The target is phosphoglycolate phosphatase from Marinobacter.

Target sequence: MIDTYLFDWGGTLMVDFPGTPGKMCDWKVVQAVDGAPEALEFLSQSAKIYVATGAEESSESEIKGAFSRVGLDKFVSGYFCKSNVGLPKGSPEFLEAILNRLGLPASRAAVVGDSFVKDIKPAMRLGIKPIWLTQENAPRGTEVRVIRSLRELCI

Starting minibinder: MPLSPDERAVVAEYRQLLRNNLREFLRELRDNPGSRALRRRYADGFQIIVAQMRQELRRRRGR

Predicted complex (target, then binder):
């Protein structure tokens, strides 16, 4: 049973505006991805929700601050980033460290992200349920749940 | 109706954000010229930025 969700931040829960300088908590424009409030509210009723981000410059409190600006922080149980994990997100060790800190087997967790290379492949390698938010088709021969909208998580 | 100094500052901030985002769009488009997903993502982002600018200007004018 999946009872823990690890969400990516930019492009998954909050809109990424590429080329914007500075930290998202300080951006002029912040926006929740369409369907994010509905999905997080639904999942939080039966699961724990964490953010697992590759952000290198943002602290945990700054990430929480950005989520607060869009009203999502109340659904999130914790934020994992390079500064508090001590590892970059691009390696499978990042997700493994998170599972260890939560005392959680991979079989109880799912990863939700928009990047196949950065989010989905590392999850697959660790046996974490991969959920790919994309308008593209999954590569042939992969077992990945593809969703086109976060609202598909409300089923 | 002419923009106040505060309103001009707001427009300037949003214009810089649009300019930064357009630069990044053109960079990614060079590598993926046929990508409809890329074009839609940036179009959606541009619309969000413009909508928030309009809302902020309306708030400052008491609407």
């Amino acid at each position: 049973m999946i009872d823990t969700y690890l969400f990516d931040w930019g492009g998954t829960l909050m809109v990424d505006f590429p080329g914007t300088p500075g930290k998202m908590c300080d951006w002029k424009v912040v926006q929740a991805v369409d369907g994010a409030p509905e999905a997080l509210e639904f999942l939080s009723q039966s699961a724990k929700i964490y953010v697992a981000t590759g952000a290198e410059e943002s602290s945990e409190s700054e990430i929480k601050g950005a989520f607060s600006r869009v009203g999502l922080d109340k659904f999130v149980s914790g934020y994992f980033c390079k500064s508090n994990v001590g590892l970059p997100k691009g390696s499978p060790e990042f997700l493994e460290a998170i599972l260890n800190r939560l005392g959680l087997p991979a079989s109880r967790a799912a990863v939700v992200g928009d990047s196949f290379v950065k989010d989905i492949k590392p999850a697959m390698r660790l046996g974490i349920k991969p959920i790919w938010l994309t308008q593209e088709n999954a590569p042939r021969g992969t077992e990945v749940r593809v969703i086109r909208s976060l609202r598909e998580l409300c089923i | 109706m002419p923009l106040s100094p505060d309103e001009r500052a707001v427009v300037a901030e949003y214009r810089q954000l649009l300019r930064n985002n357009l630069r990044e769009f053109l960079r990614e488009l060079r590598d993926n010229p046929g990508s409809r997903a890329l074009r839609r993502r940036y179009a959606d982002g541009f619309q969000i930025i413009v909508a928030q600018m309009r809302q902020e200007l309306r708030r400052r004018r008491g609407r």

All structures and changes in binding described here are computed predictions, not measurements.

## Step 1: E13Y+E24M

In the starting design, the first template, binder Glu13 forms a salt bridge with target Lys28, and binder Glu24 rests against target Pro18 and Gly19. What happens to affinity when E13Y+E24M is introduced?

Result: Predicted affinity falls sharply, and the binder cannot be placed reliably. Losing the charge pair may contribute, but neither substitution is tested alone. The template stays.

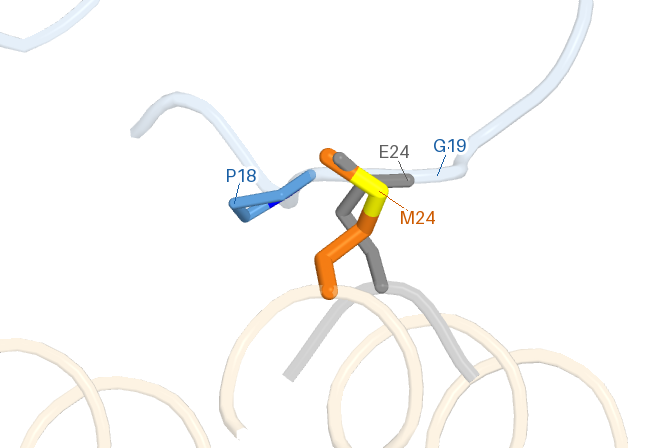
E24M beside target Pro18 and Gly19, with the old side chain gray, the new one orange and target residues blue. These views use one predicted model apiece and draw its polar contacts as dashes; the description keeps to bonds found in a majority of the models.

## Step 2: L17D+A37N

Binder Leu17 touches target Thr20 and Val29, while binder Ala37 has no lasting contact. If only improvements are worth making, does L17D+A37N qualify?

Result: It doesn't; predicted binding goes down, and the binder's position becomes uncertain. Burying a carboxylate beside the target's valine is a plausible cost.

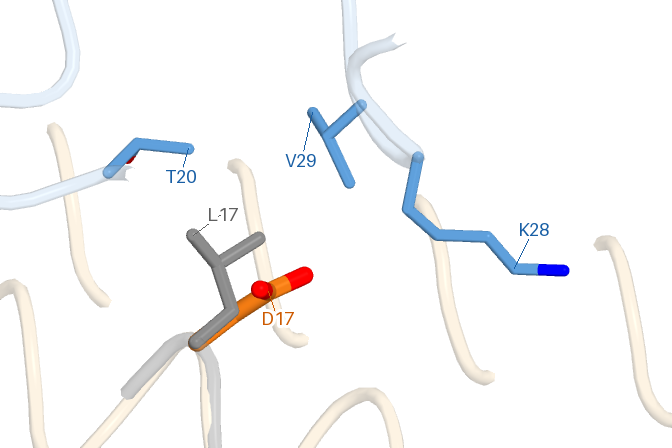
L17D overlaid on the earlier pose, near target Thr20, Lys28 and Val29.

## Step 3: L17F

Leu17, on the binder's first helix, still meets target Thr20 and Val29. Does L17F improve binding?

Result: Yes, predicted binding improves, and this becomes the template. The ring keeps both contacts and adds target Phe17, Trp27 and Lys28, probably filling the space between these loop residues better than leucine. Binder Glu13 also gains packing against target Lys28, and binder Ile49 against target Val29.

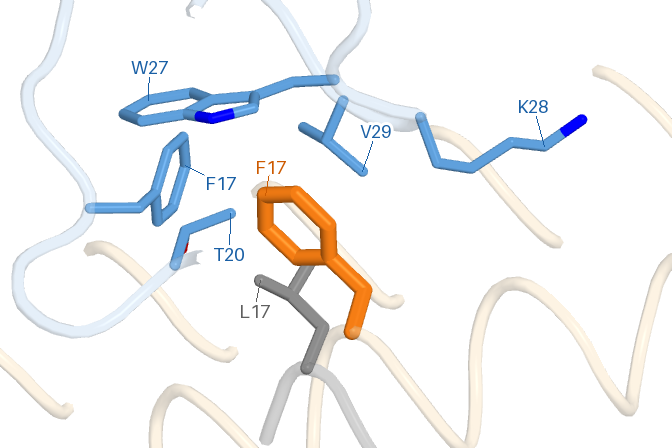
L17F among target Phe17, Thr20, Trp27, Lys28 and Val29.

## Step 4: N21Q

In the new template, binder Asn21 only grazes target Phe17 and Pro18. Does N21Q favor binding or disfavor it?

Result: It is predicted to favor binding and joins the template. Glutamine lies against target Phe17 and hydrogen-bonds to target Thr20 and the Pro18 backbone. Its extra methylene likely brings the amide within reach.

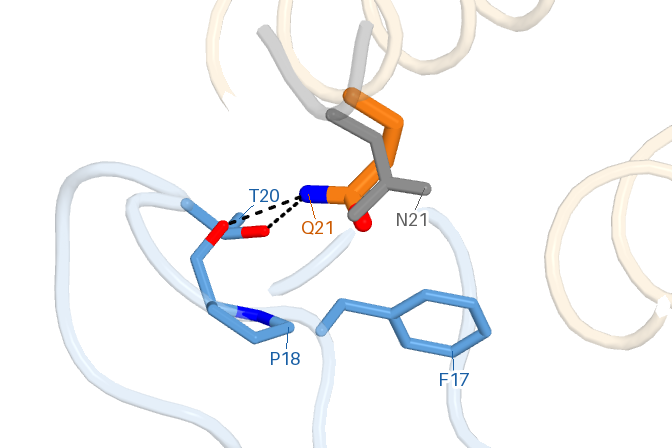
N21Q with target Phe17, Pro18 and Thr20.

## Step 5: E13L+Y42N

Binder Glu13 lies along target Lys28 and pairs with its charge; binder Tyr42 brushes target Pro18. Would E13L+Y42N strengthen the binder's grip?

Result: No, the predicted grip is far weaker, with no dependable bound arrangement. Leucine cannot form the salt bridge, though removing the tyrosine may also matter.

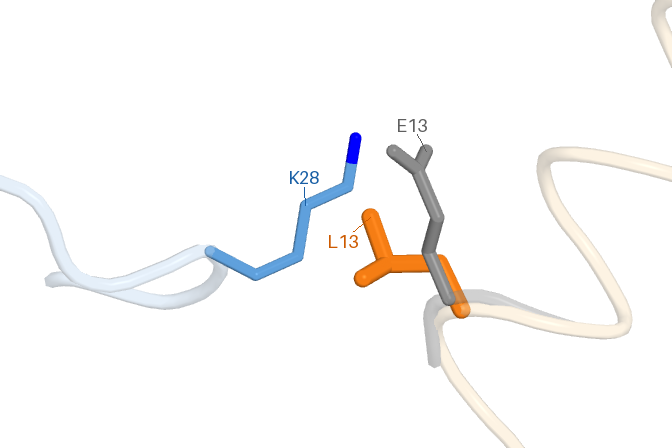
E13L overlaid on the earlier pose, beside target Lys28.

## Step 6: F17L+Q52R

Binder Phe17 nestles among target Phe17, Thr20, Trp27, Lys28 and Val29. Binder Gln52 hydrogen-bonds to target Gln31 and the Val30 backbone. Is F17L+Q52R a good or bad idea for binding?

Result: A bad one; predicted binding drops. Arginine keeps those hydrogen bonds and adds contact with target Val29, but leucine reaches only target Lys28. Binder Gln21 loses target Thr20, and binder Ile49 loses target Val29. Given step 3, removing the ring is the likelier cause.

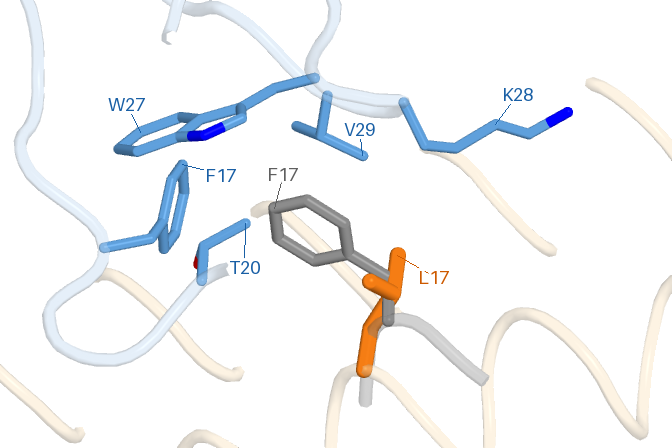
F17L among target Phe17, Thr20, Trp27, Lys28 and Val29.

## Step 7: E56M

Glu56, on the binder's second helix, also forms a salt bridge with target Lys28. How does affinity respond to E56M?

Result: Predicted affinity falls steeply. The binder shifts, with methionine meeting target Arg140 and Gly141. Binder Tyr14, Phe17 and Ile49 lose target Lys28, Trp27 and Val29, respectively, suggesting that the salt bridge keeps the wider interface aligned.

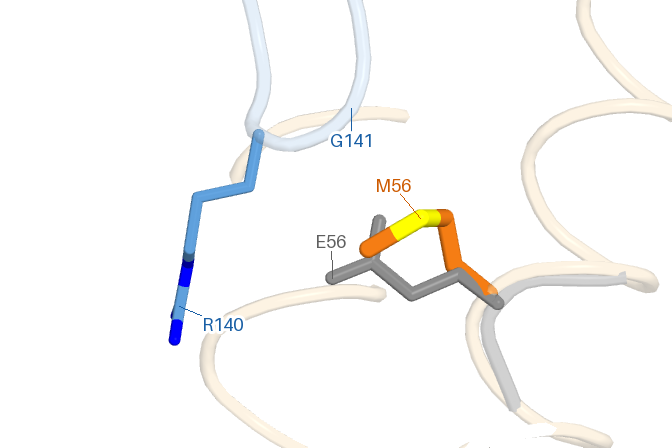
E56M near target Arg140 and Gly141, with the old binder overlaid on the new pose.

## Step 8: Y42I

Tyr42, on the binder's second helix, makes glancing contact with target Pro18. On a budget reserved for improvements, does Y42I qualify?

Result: It doesn't; computed binding declines. Isoleucine makes no consistent contact, and binder Gln21 loses its hydrogen bond to the target's Pro18 backbone. The tyrosine may therefore support neighboring interactions.

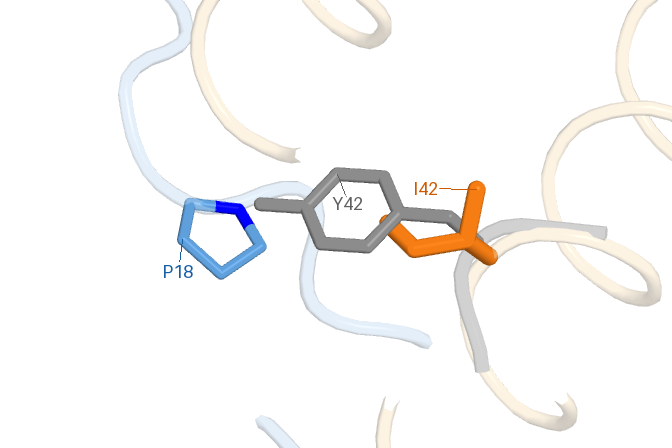
Y42I near target Pro18.

## Step 9: F17Y+Y42A

Binder Phe17 sits among target loop residues including Trp27 and Val29, while binder Tyr42 skims target Pro18. Does F17Y+Y42A improve binding?

Result: No, modelled binding is much worse, and no trustworthy placement emerges. The added hydroxyl may be hard to bury, and step 8 suggests that losing Tyr42 carries its own cost.

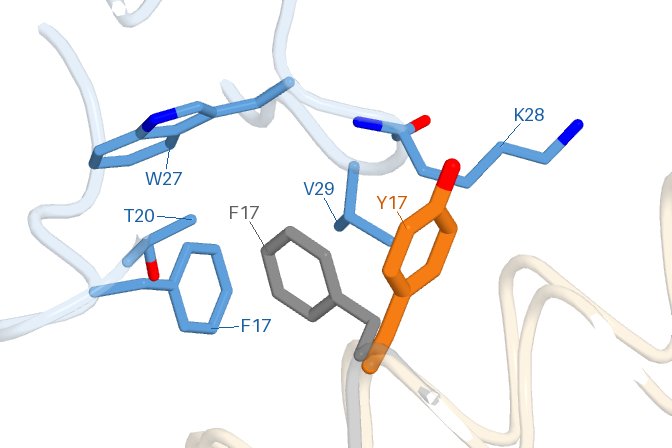
F17Y overlaid on the earlier pose, among target Phe17, Thr20, Trp27, Lys28 and Val29.

## Step 10: Q52H

Binder Gln52 hydrogen-bonds to the target's Val30 backbone and Gln31. Does Q52H favor or disfavor binding?

Result: Neither, the prediction suggests, so the template keeps glutamine. Histidine retains the bond to target Gln31 and trades the backbone bond for contact with target Val29, apparently an even exchange.

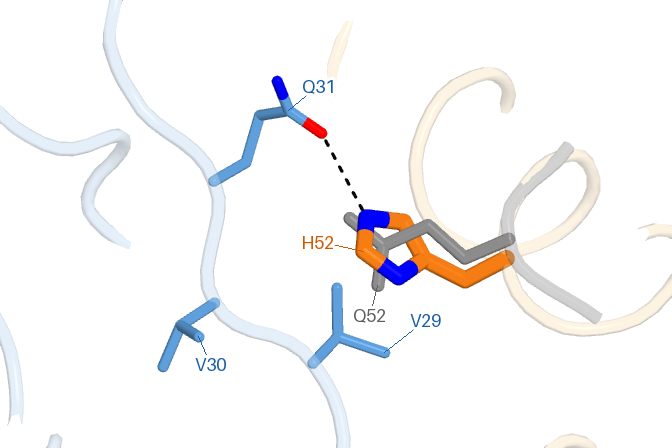
Q52H beside target Val29, Val30 and Gln31.

## Step 11: F17T

Binder Phe17 contacts target Phe17, Thr20 and the stretch from Trp27 to Val29. Would F17T tighten the binder's hold?

Result: No, the predicted hold weakens greatly, leaving the binding geometry unresolved. Small, polar threonine probably cannot span the surface that the ring covers.

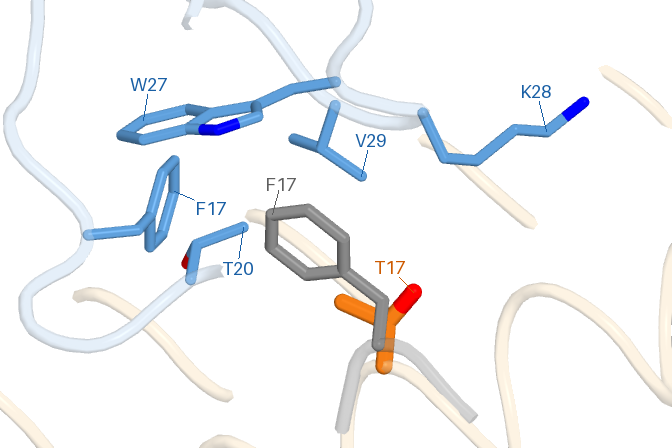
F17T overlaid on the earlier pose, among target Phe17, Thr20, Trp27, Lys28 and Val29.

## Step 12: E13D+F17A

Binder Glu13 pairs with target Lys28, and binder Phe17 touches that lysine and its neighbors. E13D+F17A: good or bad for binding?

Result: Bad; predicted binding drops sharply, with no reliable complex. Both side chains shrink, which likely removes packing and may strain the salt bridge.

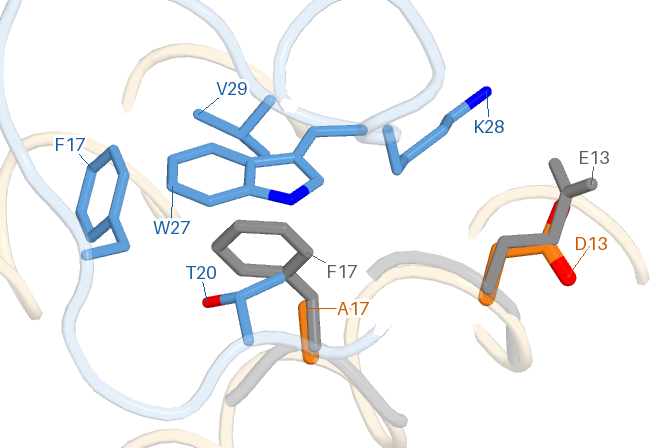
E13D+F17A overlaid on the earlier pose, with target Phe17, Thr20, Trp27, Lys28 and Val29.

## Step 13: E24D+E28V

Binder Glu24 lies against target Pro18 and Gly19, while binder Glu28 hardly reaches that proline. What does E24D+E28V do to affinity?

Result: Predicted affinity holds about steady, and the template stays. Aspartate keeps both contacts and valine makes no lasting one, so little seems to change at the interface.

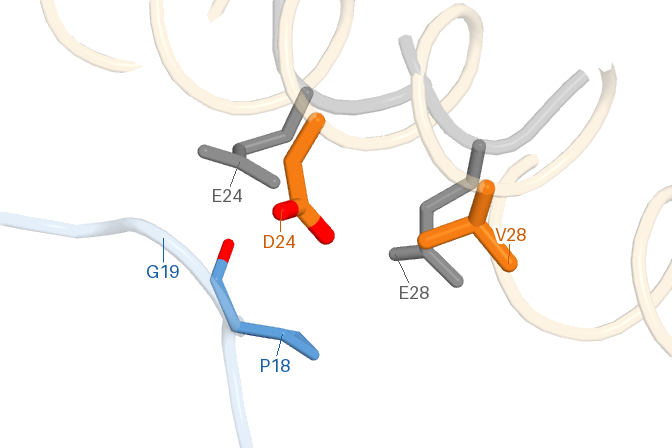
E24D+E28V near target Pro18 and Gly19.

## Step 14: E24K+I48Q

Binder Glu24 meets target Pro18 and Gly19; binder Ile48 sits against target Val15, Phe17 and Gln31. Does E24K+I48Q qualify as an improvement?

Result: It doesn't; predicted binding is far poorer, and the binder has no clear placement. A polar amide may suit the hydrophobic patch badly, though the charge reversal could contribute.

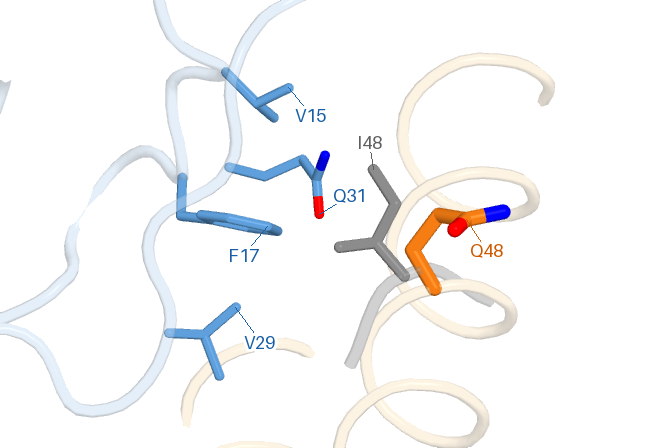
I48Q overlaid on the earlier pose, near target Val15, Phe17, Val29 and Gln31.

## Step 15: Y14E+Y42R

Binder Tyr14 leans on target Lys28 and Val29, and binder Tyr42 lightly contacts target Pro18. Does Y14E+Y42R improve binding?

Result: No, computed binding is much worse, and the complex is too uncertain to show contacts. Charged side chains probably replace the aromatic packing poorly, even with the target's lysine near the new glutamate.

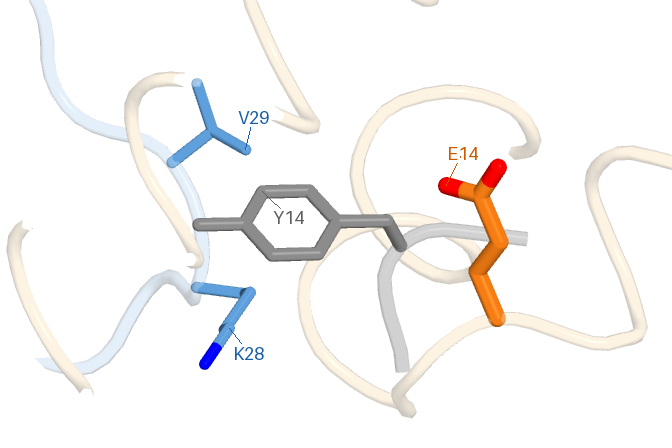
Y14E overlaid on the earlier pose, beside target Lys28 and Val29.

## Step 16: E24A+G45N

Binder Glu24 touches target Pro18 and Gly19, while binder Gly45 just reaches target Phe17. Does E24A+G45N favor or disfavor binding?

Result: It favors predicted binding, and both substitutions enter the template. Asparagine hydrogen-bonds to the target's Asp16 backbone and rests against target Phe17, while alanine retains only target Pro18. Binder Gln21 gains a bond to the target's Phe17 backbone, and binder Tyr42 settles against target Pro18. The added contacts may explain the gain, but neither substitution can be credited alone.

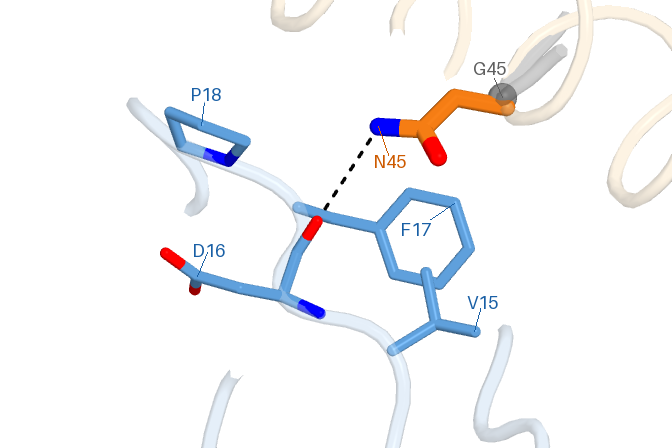
G45N with target Val15, Asp16, Phe17 and Pro18.

## What this target wants

The best design carries L17F+N21Q+E24A+G45N and is predicted to bind far better than the start, with a confidently modelled interface.

Final sequence: MPLSPDERAVVAEYRQFLRNQLRAFLRELRDNPGSRALRRRYADNFQIIVAQMRQELRRRRGR

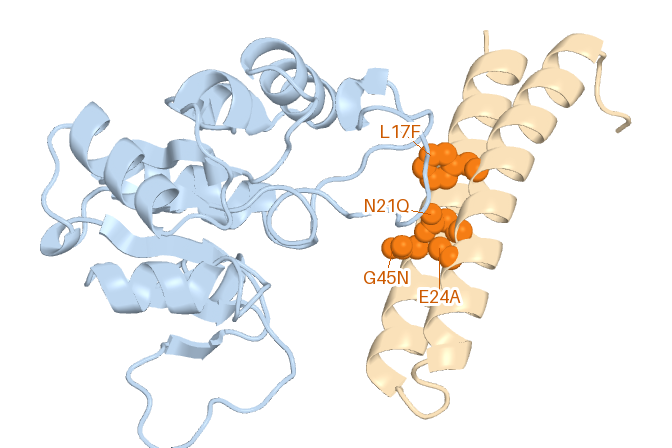
The final complex, with the target pale blue, the binder pale orange and side chains that differ from the start as orange spheres.

On the binder's first helix, the predictions favor phenylalanine at 17 to fit among the target's loop residues, and glutamine at 21 to reach the target's backbone and Thr20. They favor glutamate at binder position 56, and probably 13, to pair with target Lys28, along with tyrosine at 42 beside target Pro18.

Evidence from paired substitutions suggests keeping binder Tyr14 and Ile48 for packing, and adding Asn45, a backbone hydrogen-bond partner, together with Ala24. Binder Ile49 covers target Phe17 and Val29 but is never varied. Binder position 52 accepts glutamine or histidine, both hydrogen-bonding to target Gln31.

The predictions disfavor smaller or more polar side chains at binder position 17, removing the acids around target Lys28, and trading the binder's aromatic or hydrophobic contacts for polar or charged ones.